# Side-chain replacements in an antibody against a GreA/GreB domain protein

The target was a Rhodospirillales protein containing a transcription elongation factor GreA/GreB C-terminal domain: MTEGADRPLIWIGRSDYGRLLRAAEWLAARAPEVSALLSGELVRAIVRSDGDLPPMLVRMSSRVLFRRADGMPLEWGELAYPDQPPGDGRVTVASPLGVALLGLREGARMPYVDADGTRRWLSVERVLPA

The starting binder was an antibody Fv: VH: QVQLVQSGAEVKKPGASVKVSCKGSGYNIKFFNIHWVRQAPGQRLEWIGEIDPKNGETKYNQKFKGRVTLTVDISASTAYMELSSLRSEDTAVYYCARSLLKSILAIWGQGTLVTVSS VL: DVVMTQSPLSLPVTPGEPASISCRSSQSLLSSNPLGTVNWYLQKPGQSPQLLIYGASFRRSGVPDRFSGSGSGTDFTLKISRVEAEDVGVYYCMQNLYSPFTFGQGTKVEIK

Modelled complex:
């Protein structure tokens, strides 16, 4: 698949992985397209114990400075599970953007289809711990 | 709520073919692979193959050497397994199962007994 | 084909006591992603198999926490911390890393 051929490797910490699997299962009945996106990332991810993760990694609860495409403004977001309350600056993993951010390192570029159907190349500018 | 309902028991003679249906309800069949597994009396479970309903791609256990064909009719929400050139050793309960992720078989049909006898 | 070997094959238990089932693969099931490892199923008398554990250690939603899975490489274990009467049946391990996917022989758990 074109998206899979261009996608960077992703890493997910063991402590996040179980809850993300439960989120994908929960989403399968409620938002099957998003569940399929999340499941695809969970299947291809490199999973490591939390102490063995590379630095500057987008993890659950990470605050991330990113651009949705070249020439677009920087946006700030905190990556969140679907069951967390909505709030300013949260990017739910139950969204194409949230799935695309998951497991990227600072400096990575990631192709995705935004919620409006537009194909974009996301860039991760800074990753701050939560 | 999510269910897989299979067609009824079948009795066949050696050399015949059988086609077992597996109707999914409570979910969109397009998004999840369907696997087929059988269990001969007193034996372990045996994986037959899987199909991706989105594109029709299949993987088969080589043991069945082109005797098995898996198909899906998305509009009917129904998967099918056809097994040809039946032998008495093919007597088994045949299950369909829906994956969760990566060949993790989460939802199982009720099973279909296929008996092959002369 | 990867051969999956369970022990014991028969496991009589007293309700309230722990139970442990071993599953050994004929080749290593190591991967950078844990989903291609071992799944555990329970087949109750007269029923279809039901998924308990996947990825060696992830409990399926709705499965009681008395069930736990562990292991990596070639050695995998399912534990039941306190067996209940409803836990009787045949337990199967399955590897889903290498095609064809293969099951163990089963372990019959019954109340003694």

The site comprised a helical surface running from target Tyr17 to Arg44, followed by Ala45 and a strand bearing Ile46 and Val47. Binder residues carry H: for the heavy chain or L: for the light, numbered sequentially along each chain, while target residues have no prefix. All structures and binding outcomes here were computed, not measured. Each variant was compared with its parent, the best design up to that point.

## L:Ser31 to Asp

L:Ser31, in CDR-L1, made no lasting contact with the target. With Asp there, predicted affinity came out ahead of the parent's, and the replacement was kept. Asp made no lasting contact either, so the contacts did not explain the gain.

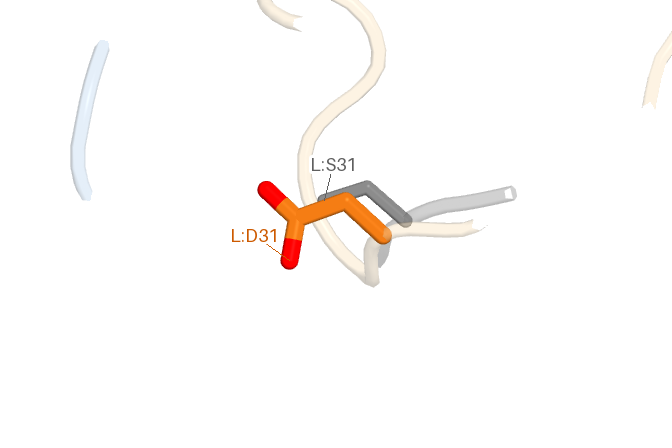
L:Ser31 to Asp, with the old side chain gray and the new orange; target residues, blue in other close-ups, are too distant to appear. Throughout, dashed lines are the polar contacts of just the one model drawn; the text goes by what most predictions agree on, which may be fewer bonds.

## H:Phe31 to Ser and L:Phe58 to Val

H:Phe31, in CDR-H1, rested against Pro32 and Glu33, while L:Phe58, in CDR-L2, covered Tyr17 and Leu21. The variant was predicted to bind far less strongly and was discarded. No reliable bound arrangement emerged. Removing both rings probably sacrificed nonpolar packing, although their effects were not separated.

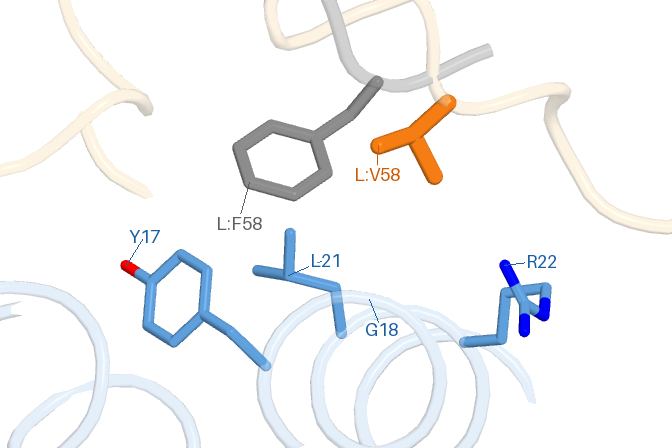
L:Phe58 to Val beside target Tyr17, Gly18, Leu21 and Arg22.

## L:Ser32 to Ile

L:Ser32, in CDR-L1, touched Ile46 and formed a backbone-to-backbone hydrogen bond with Val47. After replacement, modelled affinity was about level, and the parent stayed. Ile lost the Ile46 contact but preserved the hydrogen bond, which needs no particular side chain.

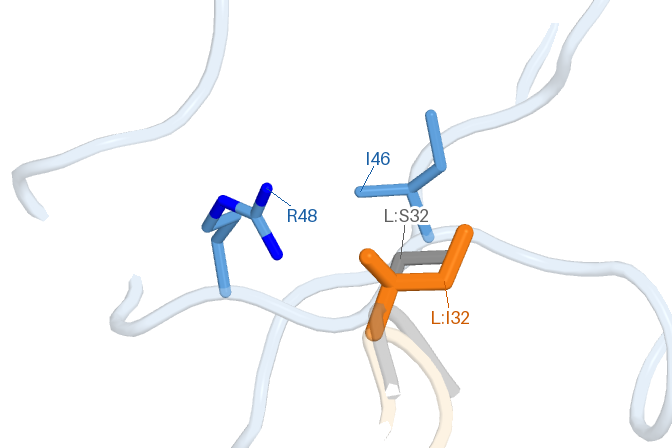
L:Ser32 to Ile near target Ile46 and Arg48.

## H:Ser103 to Ile and L:Arg60 to His

H:Ser103, in CDR-H3, had no stable target partner, while L:Arg60, in CDR-L2, formed a salt bridge with Glu25. The prediction was improved binding, and both replacements were carried forward. Ile packed against Val43 as H:Leu101 and H:Lys102 lost contact with it, and His only grazed Glu25. The new hydrophobic contact may have outweighed the lost salt bridge, but neither replacement was tested alone.

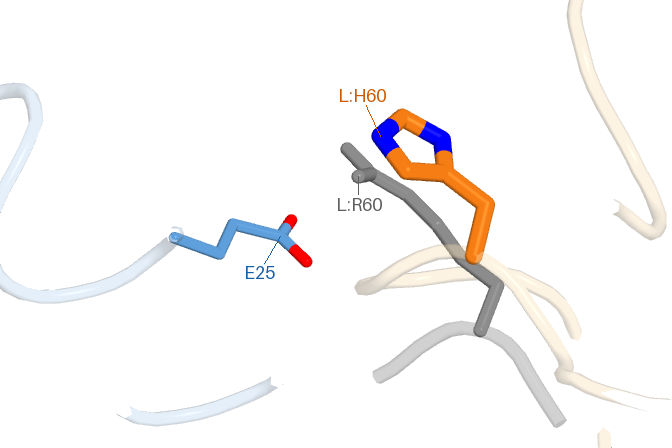
L:Arg60 to His beside target Glu25.

## L:Pro34 to Gly and L:Ser61 to Met

L:Pro34, in CDR-L1, lay against Tyr17 and Val47, while L:Ser61, in CDR-L2, brushed Glu25. Computed affinity fell behind the parent's, and the pair was dropped. Met packed against Glu25 and made a backbone hydrogen bond to it, but Gly lost the proline's contacts. Other contacts shifted, with gains at Gly18, Glu25 and Val47 and losses at Val43 and Ile46. Exchanging rigid proline for flexible glycine may have loosened the loop.

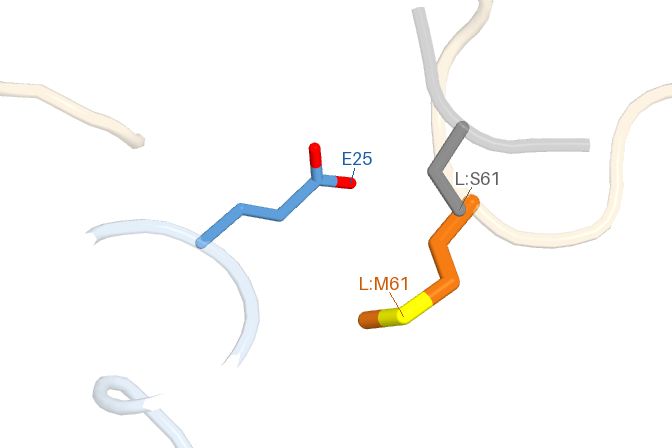
L:Ser61 to Met beside target Glu25.

## H:Phe31 to Ser and L:Phe58 to Val, on the newer parent

H:Phe31 now touched Ala36 as well as Pro32 and Glu33, and L:Phe58 still covered Tyr17 and Leu21. This variant too was expected to bind far less strongly and was set aside. Ser retained only Pro32, and Val had no persistent contact. A new hydrogen bond from H:Asn28 to Glu33 apparently could not repay the lost packing.

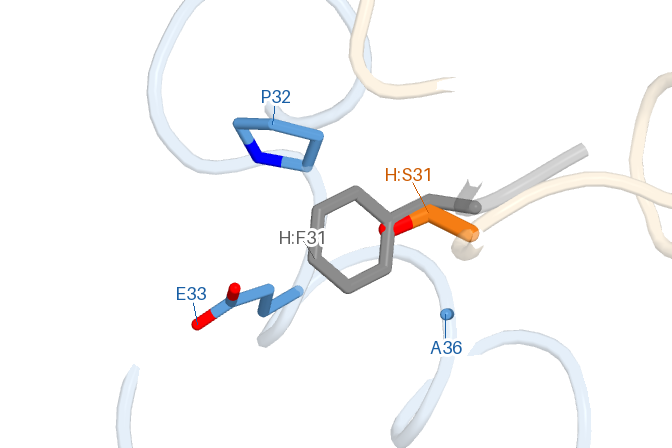
H:Phe31 to Ser near target Pro32, Glu33 and Ala36.

## H:Phe31 to Lys and L:Asn33 to Trp

H:Phe31 lay against Pro32, Glu33 and Ala36. L:Asn33, in CDR-L1, touched Val43 and hydrogen-bonded to Tyr17 and the backbone of Leu42, Val43 and Ala45. The replacements brought a large loss in predicted affinity and were rejected. The complex could not be modelled with confidence. Bulky Trp probably could not reproduce the small amide's hydrogen bonds, though Lys may also have contributed.

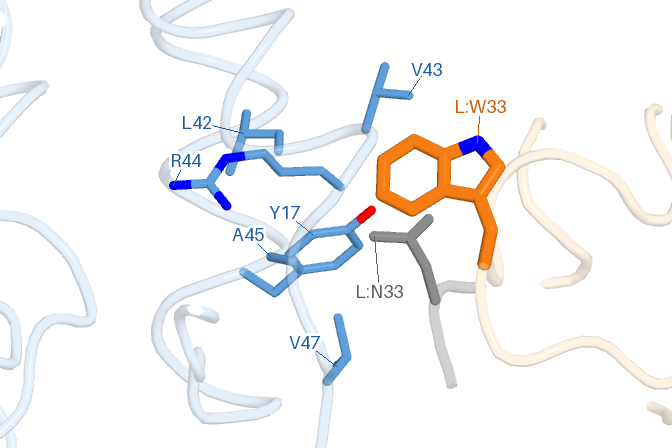
L:Asn33 to Trp among target Tyr17, Leu42 through Ala45, and Val47.

## L:His60 to Tyr

L:His60 made only glancing contact with Glu25. Predicted binding was essentially unchanged, so His remained. Tyr packed against Glu25, suggesting that fuller contact here offered little benefit.

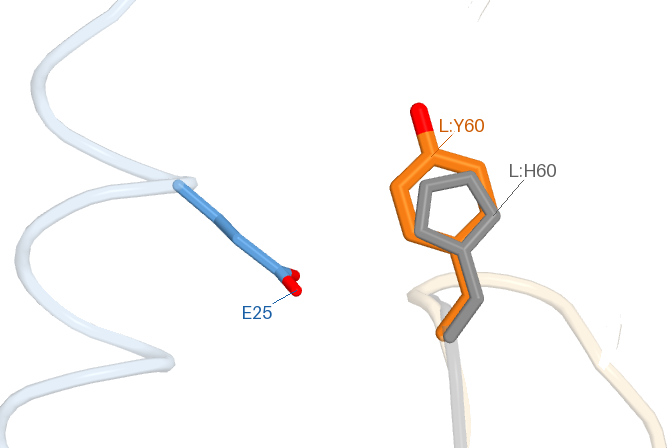
L:His60 to Tyr beside target Glu25.

## L:Gly36 to Arg

L:Gly36, in CDR-L1, had no sustained target contact. The variant came out ahead in modelled affinity and became the parent. Arg merely brushed Val43, too little to explain the gain, although replacing glycine might have restrained the loop.

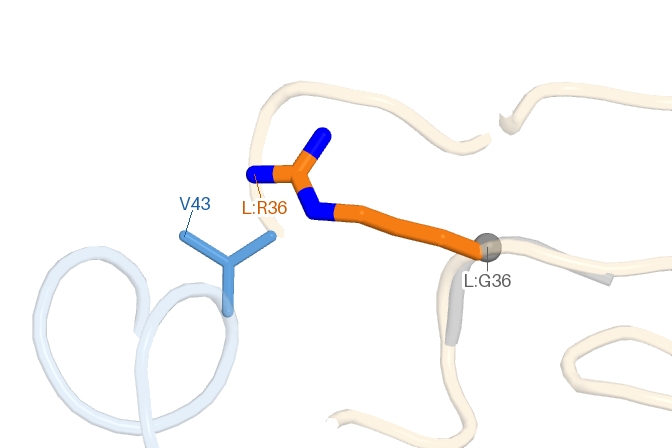
L:Gly36 to Arg near target Val43.

## H:Phe31 to Tyr and H:Leu101 to Phe

H:Phe31 contacted Pro32, Glu33 and Ala36, while H:Leu101, in CDR-H3, now met Leu21, Ser39 and Leu42. The variant was predicted to bind more strongly, and both replacements were retained. Tyr kept the same partners, whereas H:Phe101 touched Leu21, Ala24 and Ser39. The larger side chain may have filled the space between the helices better, but its contribution was not isolated.

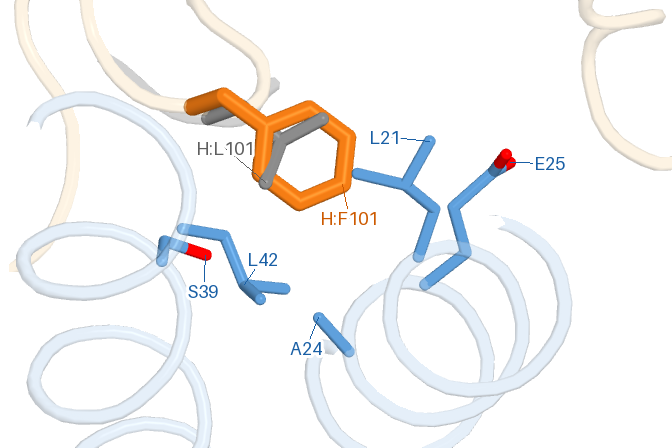
H:Leu101 to Phe among target Leu21, Ala24, Glu25, Ser39 and Leu42.

## H:Phe101 to Thr

H:Phe101 sat against Leu21, Ala24 and Ser39. After this single replacement, computed affinity dropped sharply, and Phe stayed. No dependable binding geometry was found. Small, polar Thr presumably could not cover the largely nonpolar surface that Leu and Phe had reached.

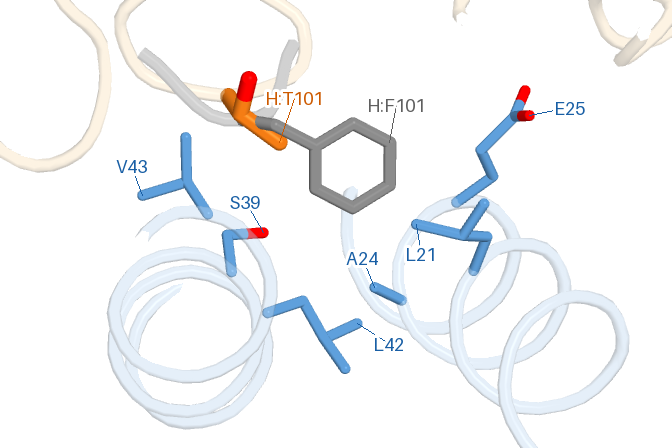
H:Phe101 to Thr, overlaid on the parent's pose, with target Leu21, Ala24, Glu25, Ser39, Leu42 and Val43.

## L:Asn33 to Trp and L:Leu35 to Ile

L:Asn33 held its hydrogen bonds to Tyr17 and the target backbone, while nearby L:Leu35 contacted Tyr17, Leu21 and Val43. The prediction was greatly weakened binding, and neither replacement was kept. The binder could not be placed reliably. Both variants containing L:Trp33 fared badly, casting suspicion on it, although each carried a second change.

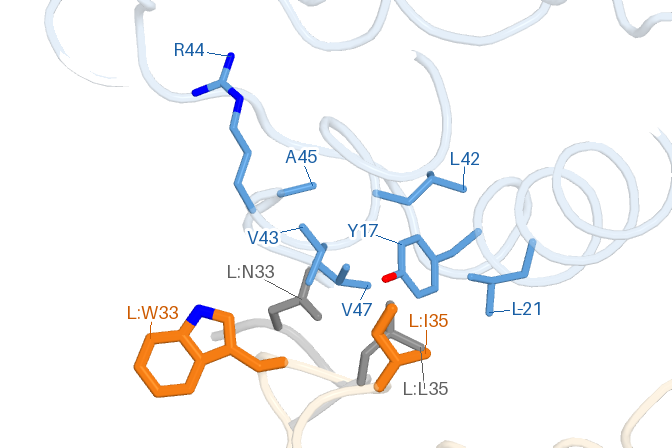
L:Asn33 to Trp and L:Leu35 to Ile with target Tyr17, Leu21, Leu42 through Ala45, and Val47.

## L:Tyr54 to Ile and L:Phe58 to Leu

The framework residue L:Tyr54 packed against Glu25 and hydrogen-bonded to it, while L:Phe58 covered Tyr17 and Leu21. Predicted affinity came out behind, and the parent stood. Ile lost contact, Leu only skimmed Leu21, and H:Phe101 left Ala24. L:Ser61 exchanged its backbone hydrogen bond to Glu25 for another hydrogen bond to that residue. The aliphatic side chains probably lacked the reach and flat faces of the rings.

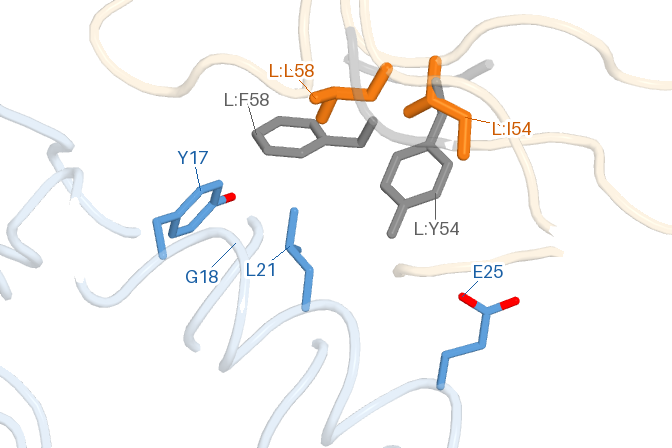
L:Tyr54 to Ile and L:Phe58 to Leu near target Tyr17, Gly18, Leu21 and Glu25.

## L:Tyr54 to Glu

L:Tyr54, the partner of Glu25, was next replaced alone. The variant was expected to bind less strongly and was discarded. Glu formed a salt bridge with Arg22 but brought its negative charge close to Glu25. Repulsion and the loss of the tyrosine's contacts likely outweighed the new attraction.

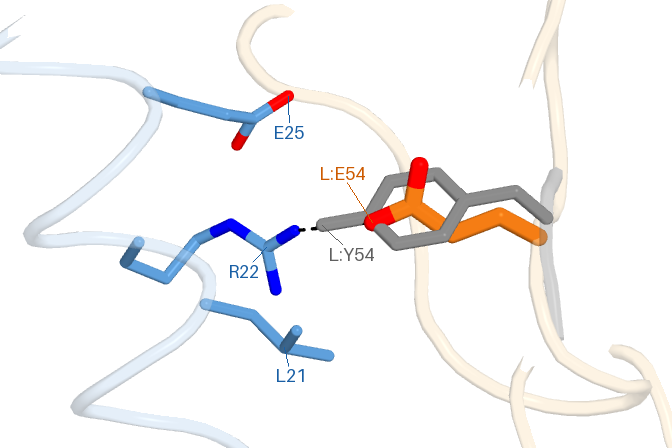
L:Tyr54 to Glu beside target Leu21, Arg22 and Glu25.

## H:Tyr31 to Asp

H:Tyr31 rested on Pro32, Glu33 and Ala36. After replacement, modelled affinity roughly matched the parent's, and Tyr was retained. Asp still touched Glu33 and Ala36, and H:Phe101 gained contact with Leu42. A ring thus seemed dispensable here, hinting that the earlier losses involving H:Phe31 owed more to the accompanying light-chain replacements.

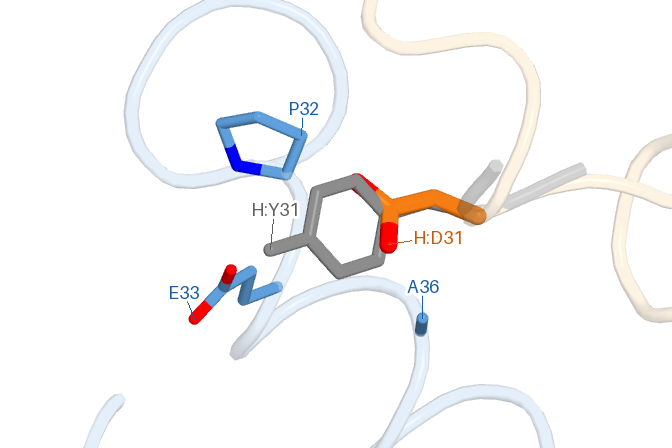
H:Tyr31 to Asp near target Pro32, Glu33 and Ala36.

## H:Tyr31 to Asn and L:Pro34 to Ile

H:Tyr31 had the same partners, and L:Pro34 lay against Tyr17 and Val47. The prediction was weakened binding, so the parent remained. Asn only grazed the tyrosine's partners, while Ile kept the proline's and added Arg14. Since Asp had been tolerated in place of H:Tyr31, losing proline's backbone constraint was a plausible but unproven cause.

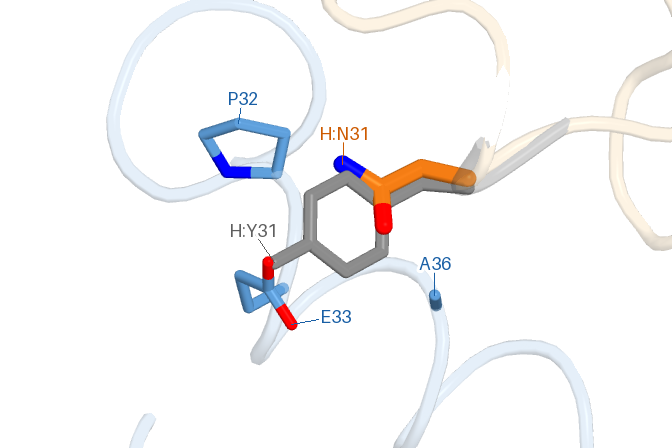
H:Tyr31 to Asn near target Pro32, Glu33 and Ala36.

## The resulting design

The best design combined H:Tyr31, H:Phe101, H:Ile103, L:Asp31, L:Arg36 and L:His60. It was predicted to bind far better than the starting antibody, with a confidently modelled interface.

Its sequence was: VH: QVQLVQSGAEVKKPGASVKVSCKGSGYNIKYFNIHWVRQAPGQRLEWIGEIDPKNGETKYNQKFKGRVTLTVDISASTAYMELSSLRSEDTAVYYCARSLFKIILAIWGQGTLVTVSS VL: DVVMTQSPLSLPVTPGEPASISCRSSQSLLDSNPLRTVNWYLQKPGQSPQLLIYGASFRHSGVPDRFSGSGSGTDFTLKISRVEAEDVGVYYCMQNLYSPFTFGQGTKVEIK

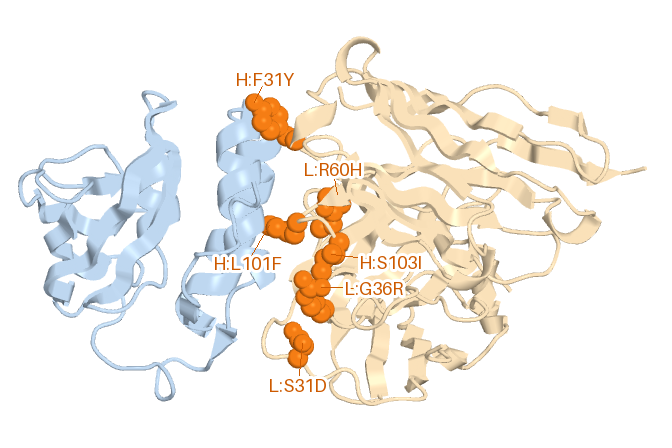
The final complex, with the target pale blue, the binder pale orange and side chains differing from the start as orange spheres.

## What the target wants from a binder

The predictions favored broad nonpolar coverage of Tyr17, Leu21 and Val43, supplied by H:Phe101, L:Phe58, L:Leu35 and H:Ile103. The most direct evidence was for a large hydrophobic side chain at H:101. Near the strand, they favored keeping the small amide of L:Asn33, which bonded to the target backbone, and rigid L:Pro34, though both were changed only in pairs. Around Glu25, they favored neutral hydrogen-bonding partners, especially L:Tyr54, and a salt bridge from L:60 was not required.

Positions H:31, L:32 and L:60 tolerated the single replacements tried, while L:Asp31 and L:Arg36 helped with little or no direct contact. The predictions argued against a small polar residue at H:101 and a negative charge at L:54. Less certainly, they also argued against a bulky ring at L:33, a smaller aliphatic side chain at L:58 and the removal of proline from L:34.